The target was a bacterial Rrf2 family transcriptional regulator.

Target sequence: MQLHNTTQYAIRILSYLTQQEGDSVNYLLSAKEIAERLEIPYKFLTKIMGELTKAGFVTSIRGREGGYELKKSASEIKISDILDVFNDPLHEEQCILGIGFCNKVNKCALHDQWMQPKTLIEQMFKETTLEQIANQGTKV

Starting minibinder sequence: PLPFSEDEIRDAWAEAVREDGSLLKIARYPADMIELFELFLHRHPEEVRGRTAEEAMRLFLRWFND

This is the structural model for those sequences.
């Protein structure tokens, strides 16, 4: 089980912006600079940033000194909020065995054993903030 | 749910790569392109309504290159 690649890119981008804000960067970060630093293909990055801008997580400033910065405080952004922007299916009722829709009525063989670990993962996504991730000092 | 099957999406991507070899720069990560296409379908349902997967892929690639 893995986050969608688009969600992974978004988390890495937002974490990087959060870290740079804490390091007192004196100018806005360009899409090209972010893409180069995070090793994300430039066109992918601009589309991911477009979605983050529409969702109100980042601000795009045009012009010679243009670039991106966080719009929302990193303490207000939960990982689940990012999943919602990119329609990541971890919040969907999906079978862990891949048989399709799975619930109390249409259970797969692992449904009951899966529900406790799934709930813990969902709770982690709802409780973990972007600030916590950026401050834990791990690579992005 | 998406309007196209996984096979339809993969076939549409493969045909797009055949038609435009410049996509090979990004074809190294075809799963990333497919995920972004799926997000595009979710965000633009009226633009792809009634279209084939190949037609929707062409709309997506115009959006992607914009």
């Amino acid at each position: 089980m893995q986050l969608h690649n688009t969600t992974q890119y978004a988390i890495r981008i937002l974490s990087y912006l959060t870290q740079q804000e804490g390091d007192s960067v004196n100018y806005l970060l360009s899409a090209k600079e972010i893409a180069e630093r995070l090793e994300i293909p430039y066109k992918f990055l601009t589309k991911i940033m477009g979605e983050l801008t529409k969702a109100g997580f980042v601000t795009s400033i045009r012009g010679r000194e243009g670039g991106y910065e966080l719009k929302k405080s990193a303490s207000e952004i939960k990982i689940s909020d990012i999943l919602d922007v990119f329609n990541d299916p971890l919040h969907e009722e999906q079978c862990i065995l891949g048989i399709g829709f799975c619930n109390k009525v249409n259970k797969c063989a692992l449904h009951d054993q899966w529900m406790q670990p799934k709930t813990l993962i969902e709770q982690m996504f709802k409780e973990t903030t972007l600030e916590q991730i950026a401050n834990q000092g791990t690579k992005v | 749910p998406l309007p196209f099957s996984e096979d339809e999406i993969r076939d549409a991507w493969a045909e797009a790569v055949r038609e435009d070899g410049s996509l090979l720069k990004i074809a190294r990560y075809p799963a990333d392109m497919i995920e972004l296409f799926e997000l595009f379908l979710h965000r633009h349902p009226e633009e792809v309504r009634g279209r084939t997967a190949e037609e929707a892929m062409r709309l997506f690639l115009r959006w992607f290159n914009d």

All structures and binding effects described here were predicted by evaluating computer-modelled interfaces, and none was measured.

## Variant 1: E35W

E35, in helix 3 of the binder, lay against target H4 and N5 and hydrogen-bonded to the backbone of N5 and T6. After E35W, predicted binding fell relative to the starting design, which remained the running best. The variant could not be placed on the target with confidence. A carboxylate is well suited to accepting backbone hydrogen bonds, a role that a bulky indole probably could not fill.

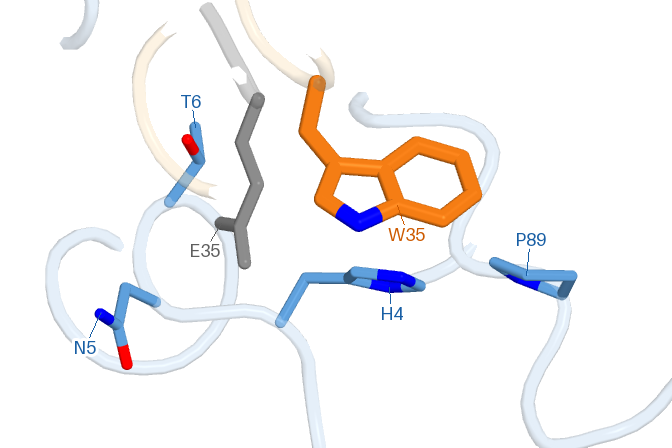
E35W beside target H4, N5, T6 and P89, with the old side chain in gray, the new one in orange and target residues in blue. The close-ups each come from a single predicted structure, whose polar contacts are dashed; the discussion ignores those that don't recur across predictions.

## Variant 2: A31Q

Binder A31, also in helix 3, only grazed target N5. A31Q appeared beneficial to predicted binding and was carried forward. The glutamine itself hardly reached N5 either, but elsewhere binder I26 and Y29 came to rest on target F44, and Y29 on target P41. Binder D32 lost its packing against target N5, as did binder M33 against target F44. The benefit may therefore have been indirect, arising from a shift in the surrounding fit.

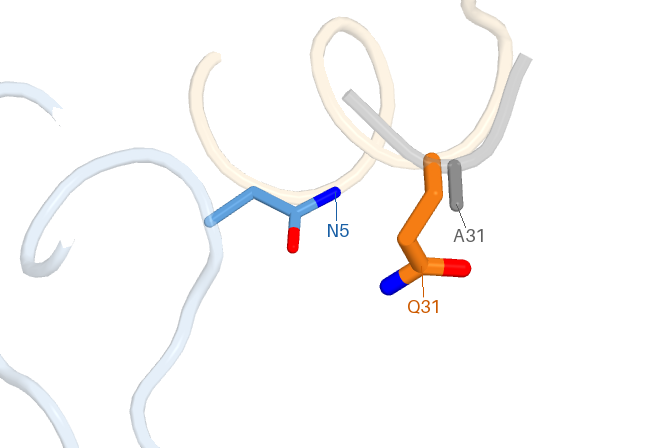
A31Q beside target N5.

## Variant 3: L23V

L23V shortened a residue in binder helix 2 that had only marginal contact with target K43. The prediction classed it as affinity-reducing, and it was discarded. The valine made no consistent target contact. Although binder D32 regained its packing on target N5, I26 slipped from target F44 and E35 lost a hydrogen bond to target T6. Valine favors helices less than leucine does and may have unsettled helix 2.

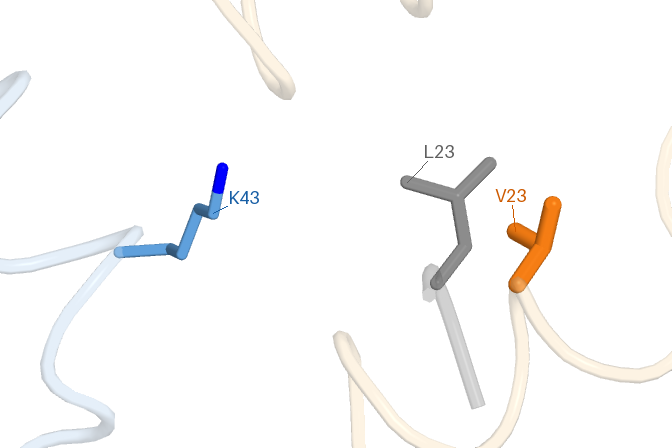
L23V beside target K43.

## Variant 4: M33Y

Binder M33, in helix 3, now merely brushed target F44. Judged against the running best, the M33Y variant's predicted hold was neither firmer nor looser, so methionine stayed. The tyrosine and binder A27 both packed against F44, but binder Y29 left target P41 and F44, and binder L36 left target T6. The gains and losses plausibly cancelled.

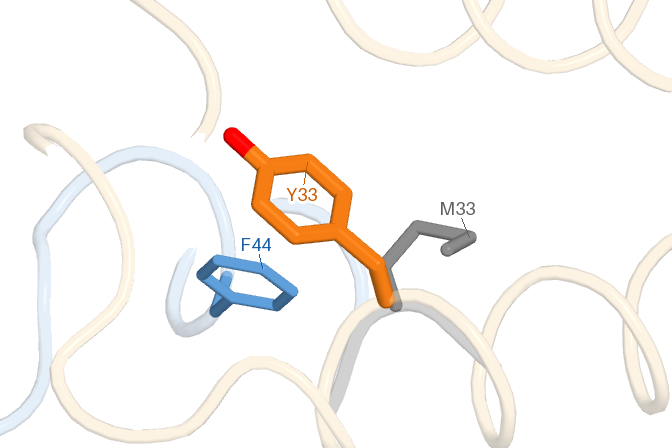
M33Y beside target F44.

## Variant 5: R43H

Binder R43, in helix 3, formed a salt bridge with target E51 and a hydrogen bond to the backbone of target V85. With R43H in place, the target was predicted to be engaged less well, and arginine was retained. Histidine hydrogen-bonded to E51 but was probably too short and too weakly charged to reproduce arginine's interactions. Binder M33 also replaced I26 against target F44, while binder E35 and L36 lost contacts with target T6.

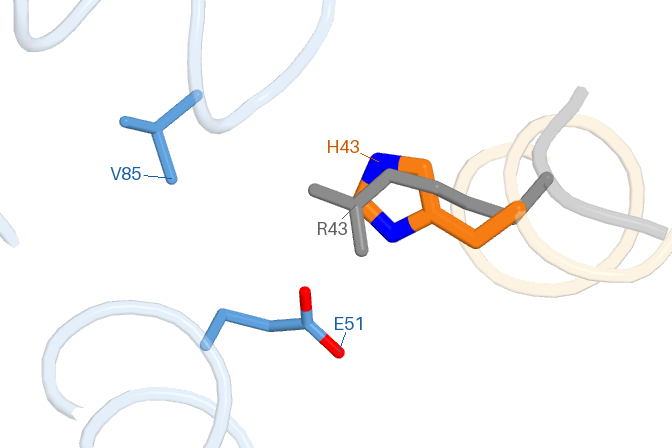
R43H beside target E51 and V85.

## Variant 6: N65G

Binder N65, in helix 4, hydrogen-bonded to target K43. N65G was a predicted loss for binding and was not kept. Glycine still bonded to that lysine through its backbone, while binder M33 took the place of I26 against target F44. Either the missing side chain or the added flexibility in the helix could have been responsible.

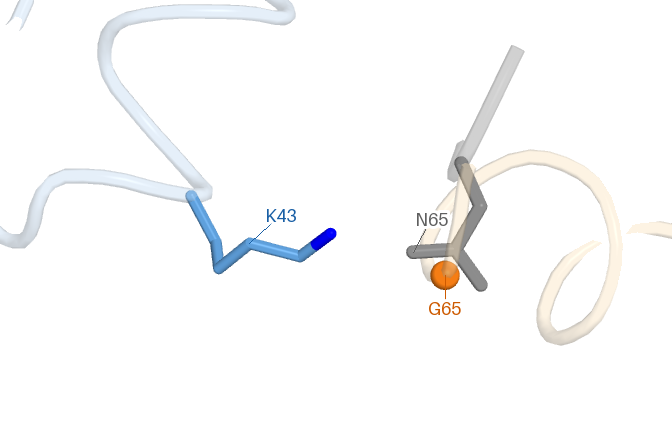
N65G beside target K43.

## Variant 7: L36Y

Binder L36, in helix 3, nestled against target T6 and F44. Per the model, binding after L36Y moved sharply downward, and leucine stayed. No reliable arrangement of the complex emerged. The likely explanation was steric, since a space that suits leucine may not admit a long, rigid ring with a polar tip.

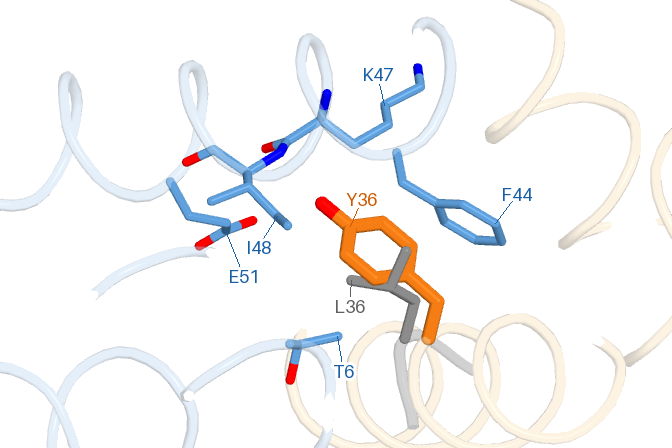
L36Y among target T6, F44, K47, I48 and E51.

## Variant 8: I26V+R43H

I26V+R43H trimmed the helix 2 isoleucine that lay on target K43 and F44 and again replaced the arginine that held target E51 and V85. The pair appeared detrimental to predicted binding and was dropped. Binder V26 had no lasting target contact, and H43 again offered only a hydrogen bond to E51. Because R43H had already been unfavorable alone, the cost of I26V could not be established.

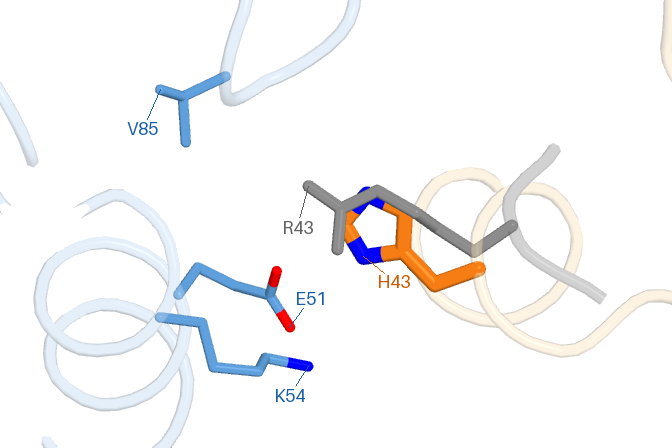
The R43H mutation of this pair, with target E51, K54 and V85.

## Variant 9: D32T+H42Y

D32T+H42Y altered two sites in binder helix 3. D32 had hydrogen-bonded to target N5 and Y9 and leaned on Y9 and F44, while H42 had packed against and hydrogen-bonded to target N87. The prediction classed the pair as affinity-enhancing, and it became the running best.

Binder T32 kept the bond to N5 and the contact with F44 but let go of Y9. Binder Y42 rested on N87 without a hydrogen bond, and binder M33 returned to target F44. Removing a charge from beside that hydrophobic ring may have outweighed the lost bonds, although this variant alone could not apportion the credit.

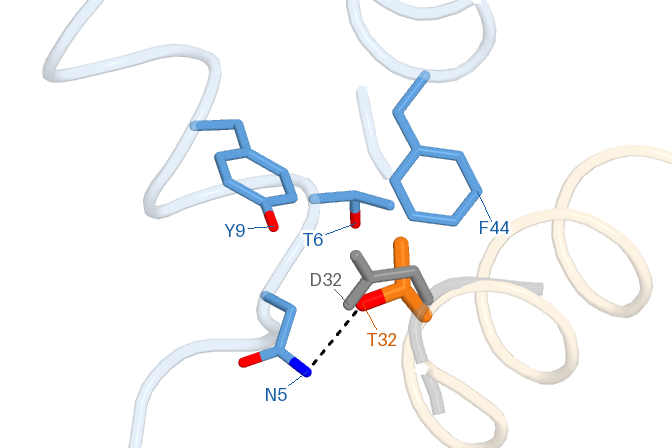
The D32T mutation of this pair, with target N5, T6, Y9 and F44.

## Variant 10: T32D

T32D reverted the binder threonine that contacted target N5 and F44, leaving Y42 in place. Judged against the running best, the predicted hold was far looser, so threonine was kept. Aspartate recovered its contacts with target Y9, but binder E35 lost a hydrogen bond to target T6, and binder L36 shifted from T6 to target K47.

The reversion isolated position 32 and pointed to threonine as the main source of the preceding gain. Stripping water from a carboxylate beside F44 may have cost more than its hydrogen bonds repaid.

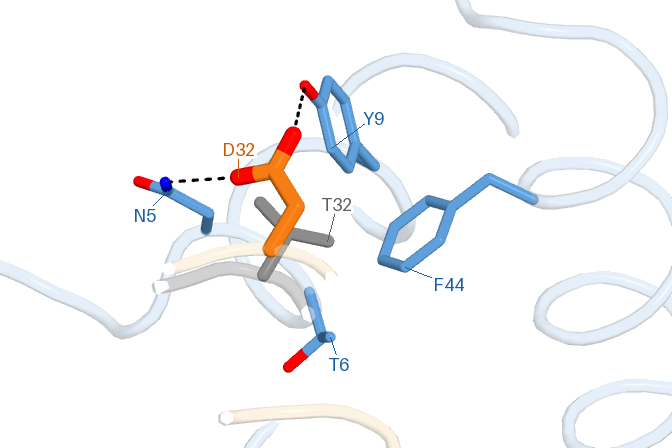
T32D among target N5, T6, Y9 and F44.

## Variant 11: M33V+R43K

Binder M33 lay on target F44, and binder R43 linked target E51 and the V85 backbone. With M33V+R43K in place, the target was predicted to be engaged about as well as by the running best, and neither mutation was adopted. Valine still met F44, and lysine packed and formed a salt bridge with E51, though the bond to V85 was absent. Each replacement apparently preserved the essential chemistry.

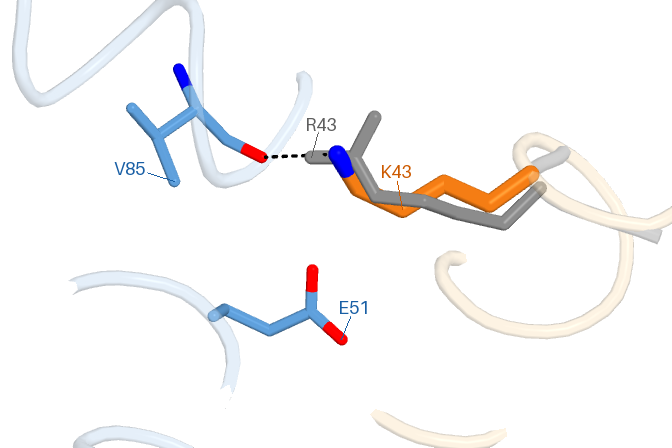
The R43K mutation of this pair, with target E51 and V85.

## Variant 12: I26Y

At this stage binder I26, in helix 2, rested against target F44. I26Y was a predicted gain for binding and joined the running best. The tyrosine covered target K43 as well as F44, with no changes in contacts elsewhere. Its broad ring probably suited a surface formed by phenylalanine and the aliphatic stem of lysine.

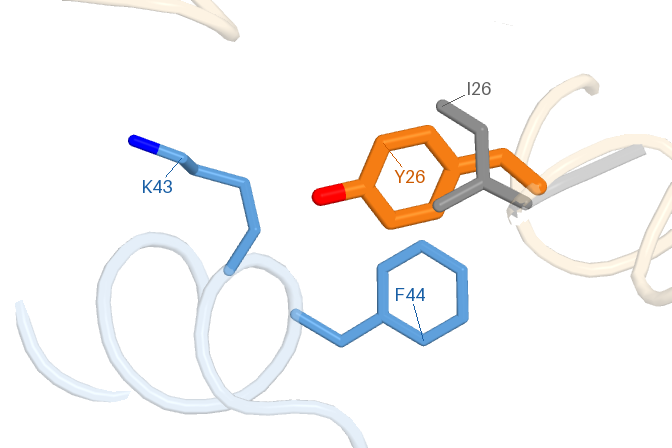
I26Y beside target K43 and F44.

## Variant 13: E35S

Binder E35 packed against target H4 and N5 and hydrogen-bonded to the N5 and T6 backbone and the T6 side chain. After E35S, modelled binding moved downward, and glutamate was retained. Serine touched T6 but made none of those bonds, presumably because it lacked both the reach and the charge.

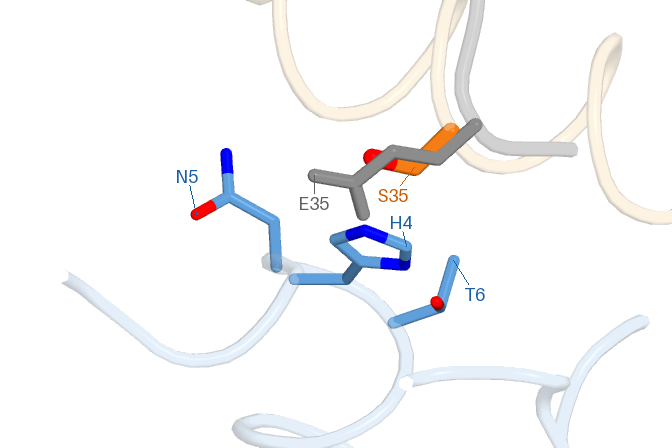
E35S beside target H4, N5 and T6.

## Variant 14: D66T

D66, the binder's last residue, sat in a loop and hydrogen-bonded through its backbone to target K47. D66T appeared inconsequential for predicted binding and was not adopted. Threonine made only glancing contact with K47, suggesting that the bond from this probably mobile terminus had contributed little.

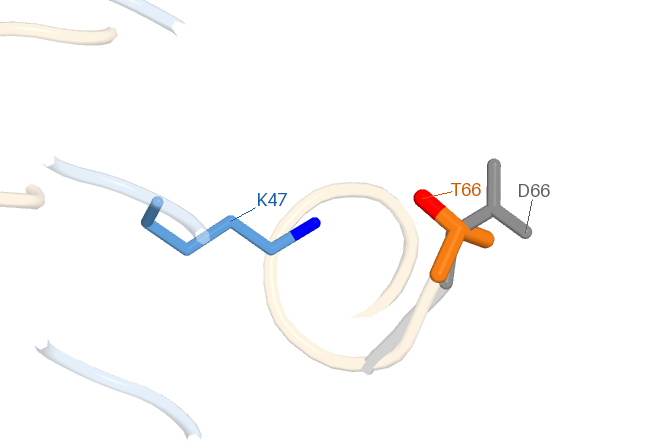
D66T beside target K47.

## Variant 15: Y42T+D66K

Y42T+D66K replaced the binder ring resting on target N87 and the terminal residue bonded to target K47. The prediction classed the pair as affinity-neutral, leaving the running best unchanged. The new residues scarcely reached those partners. Unless opposing effects cancelled, neither the ring at position 42 nor the side-chain charge at 66 mattered much.

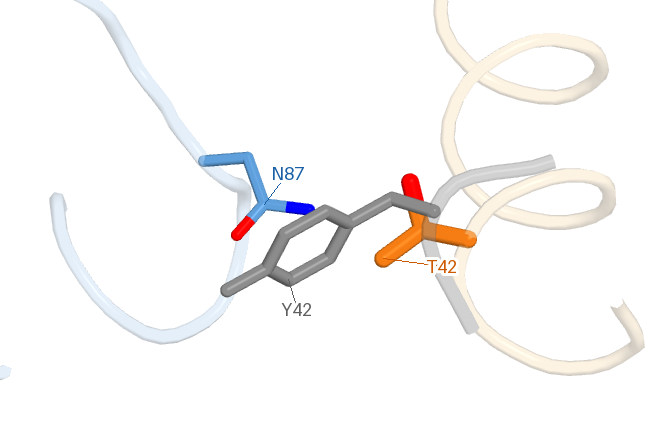
The Y42T mutation of this pair, with target N87.

## Variant 16: L36E+R43E

Binder L36 lay against target T6 and F44, while binder R43 held target E51 and V85. Judged against the running best, the L36E+R43E variant's predicted hold was much looser, and it was discarded. The model found no dependable placement for it. One glutamate would probably have buried a charge against F44 and the other repelled E51, but their effects could not be separated.

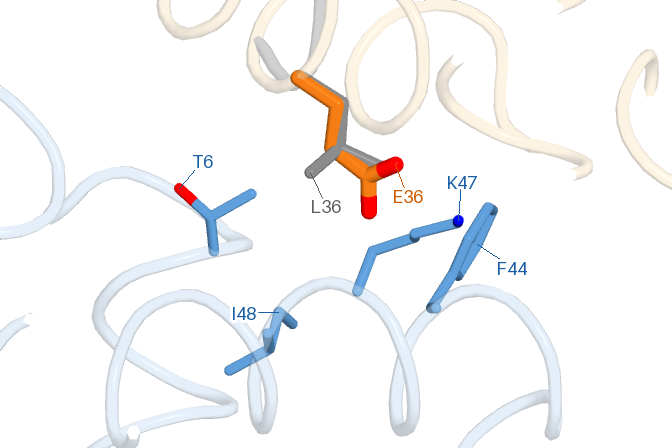
The L36E mutation with target T6, F44, K47 and I48, shown with the variant superimposed on the earlier design's pose.

## Variant 17: L39V+Y42F

In binder helix 3, L39 spanned target E51 and F86, and Y42 met target N87. With L39V+Y42F in place, predicted engagement was worse, and neither mutation was kept. Phenylalanine still met N87, but valine reached only F86. Hydrogen bonds from binder E35 to target T6 and from binder R43 to target V85 also disappeared. Given the earlier tolerance at position 42, L39V was the likelier cause, though it was not tested alone.

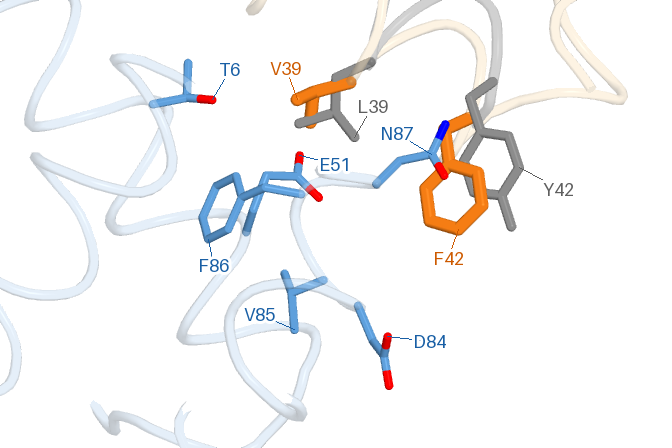
L39V+Y42F with target T6, E51, D84, V85, F86 and N87.

## Variant 18: E35T

E35T replaced the binder glutamate that lay on target H4 and bonded to target N5 and T6. It was a large predicted loss for binding and was rejected. Threonine packed against H4 and T6 without hydrogen-bonding to the target. As with serine, a short hydroxyl side chain seemed unable to stand in for the carboxylate, although the contacts did not explain why the penalty was greater.

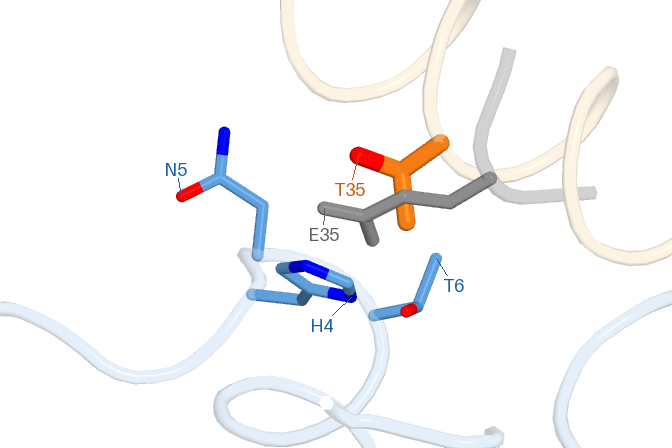
E35T beside target H4, N5 and T6.

## Variant 19: R43K

R43K, now made alone, replaced the binder arginine that contacted target E51 and the V85 backbone. Per the model, binding moved neither up nor down to any clear degree, so arginine stayed. Lysine preserved the salt bridge and the backbone hydrogen bond and also packed against E51. Together with R43H, this suggested that length and positive charge mattered more than the particular side chain.

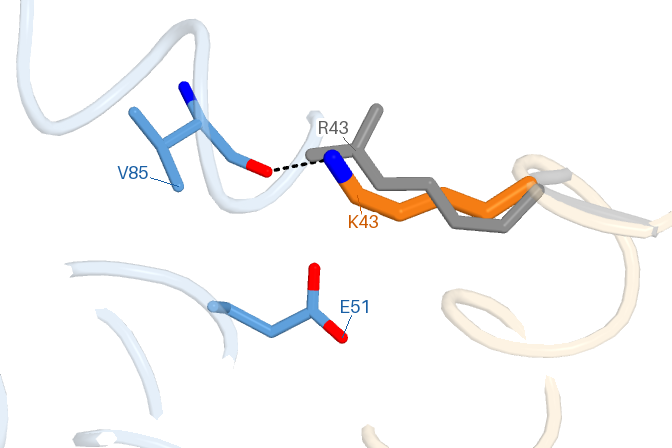
R43K beside target E51 and V85.

## The final design

The best design overall was variant 12, which carried I26Y+A31Q+D32T+H42Y. It was predicted to bind far better than the starting design, and its interface was modelled with confidence.

Final sequence: PLPFSEDEIRDAWAEAVREDGSLLKYARYPQTMIELFELFLYRHPEEVRGRTAEEAMRLFLRWFND

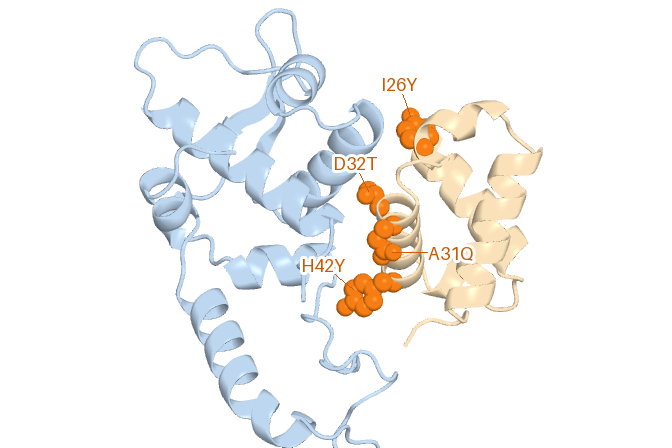
The whole final complex, with the target in pale blue, the binder in pale orange and the side chains that differ from the start as orange spheres.

The predictions favored an interface carried mainly by binder helix 3, with polar anchors flanking nonpolar packing. Position 35 called for glutamate to bond with target N5 and T6, and position 43 for a long cation, arginine or lysine, opposite target E51. Between them, leucine was preferred at 36, against target T6 and F44, and probably at 39, against target E51 and F86. Around target F44, the model favored uncharged threonine at binder position 32 and tyrosine at 26, alongside packing from binder Y29, M33 and F64. Glutamine at 31 helped, apparently indirectly, while positions 33, 42 and 66 seemed permissive.

The predictions argued against tryptophan or a short hydroxyl side chain at binder position 35, aspartate at 32, tyrosine at 36, histidine at 43, and acids at 36 and 43 together. They also disfavored valine at 23 and glycine at 65, which suggested that the flanking helices need to keep their shape even where they make little contact with the target.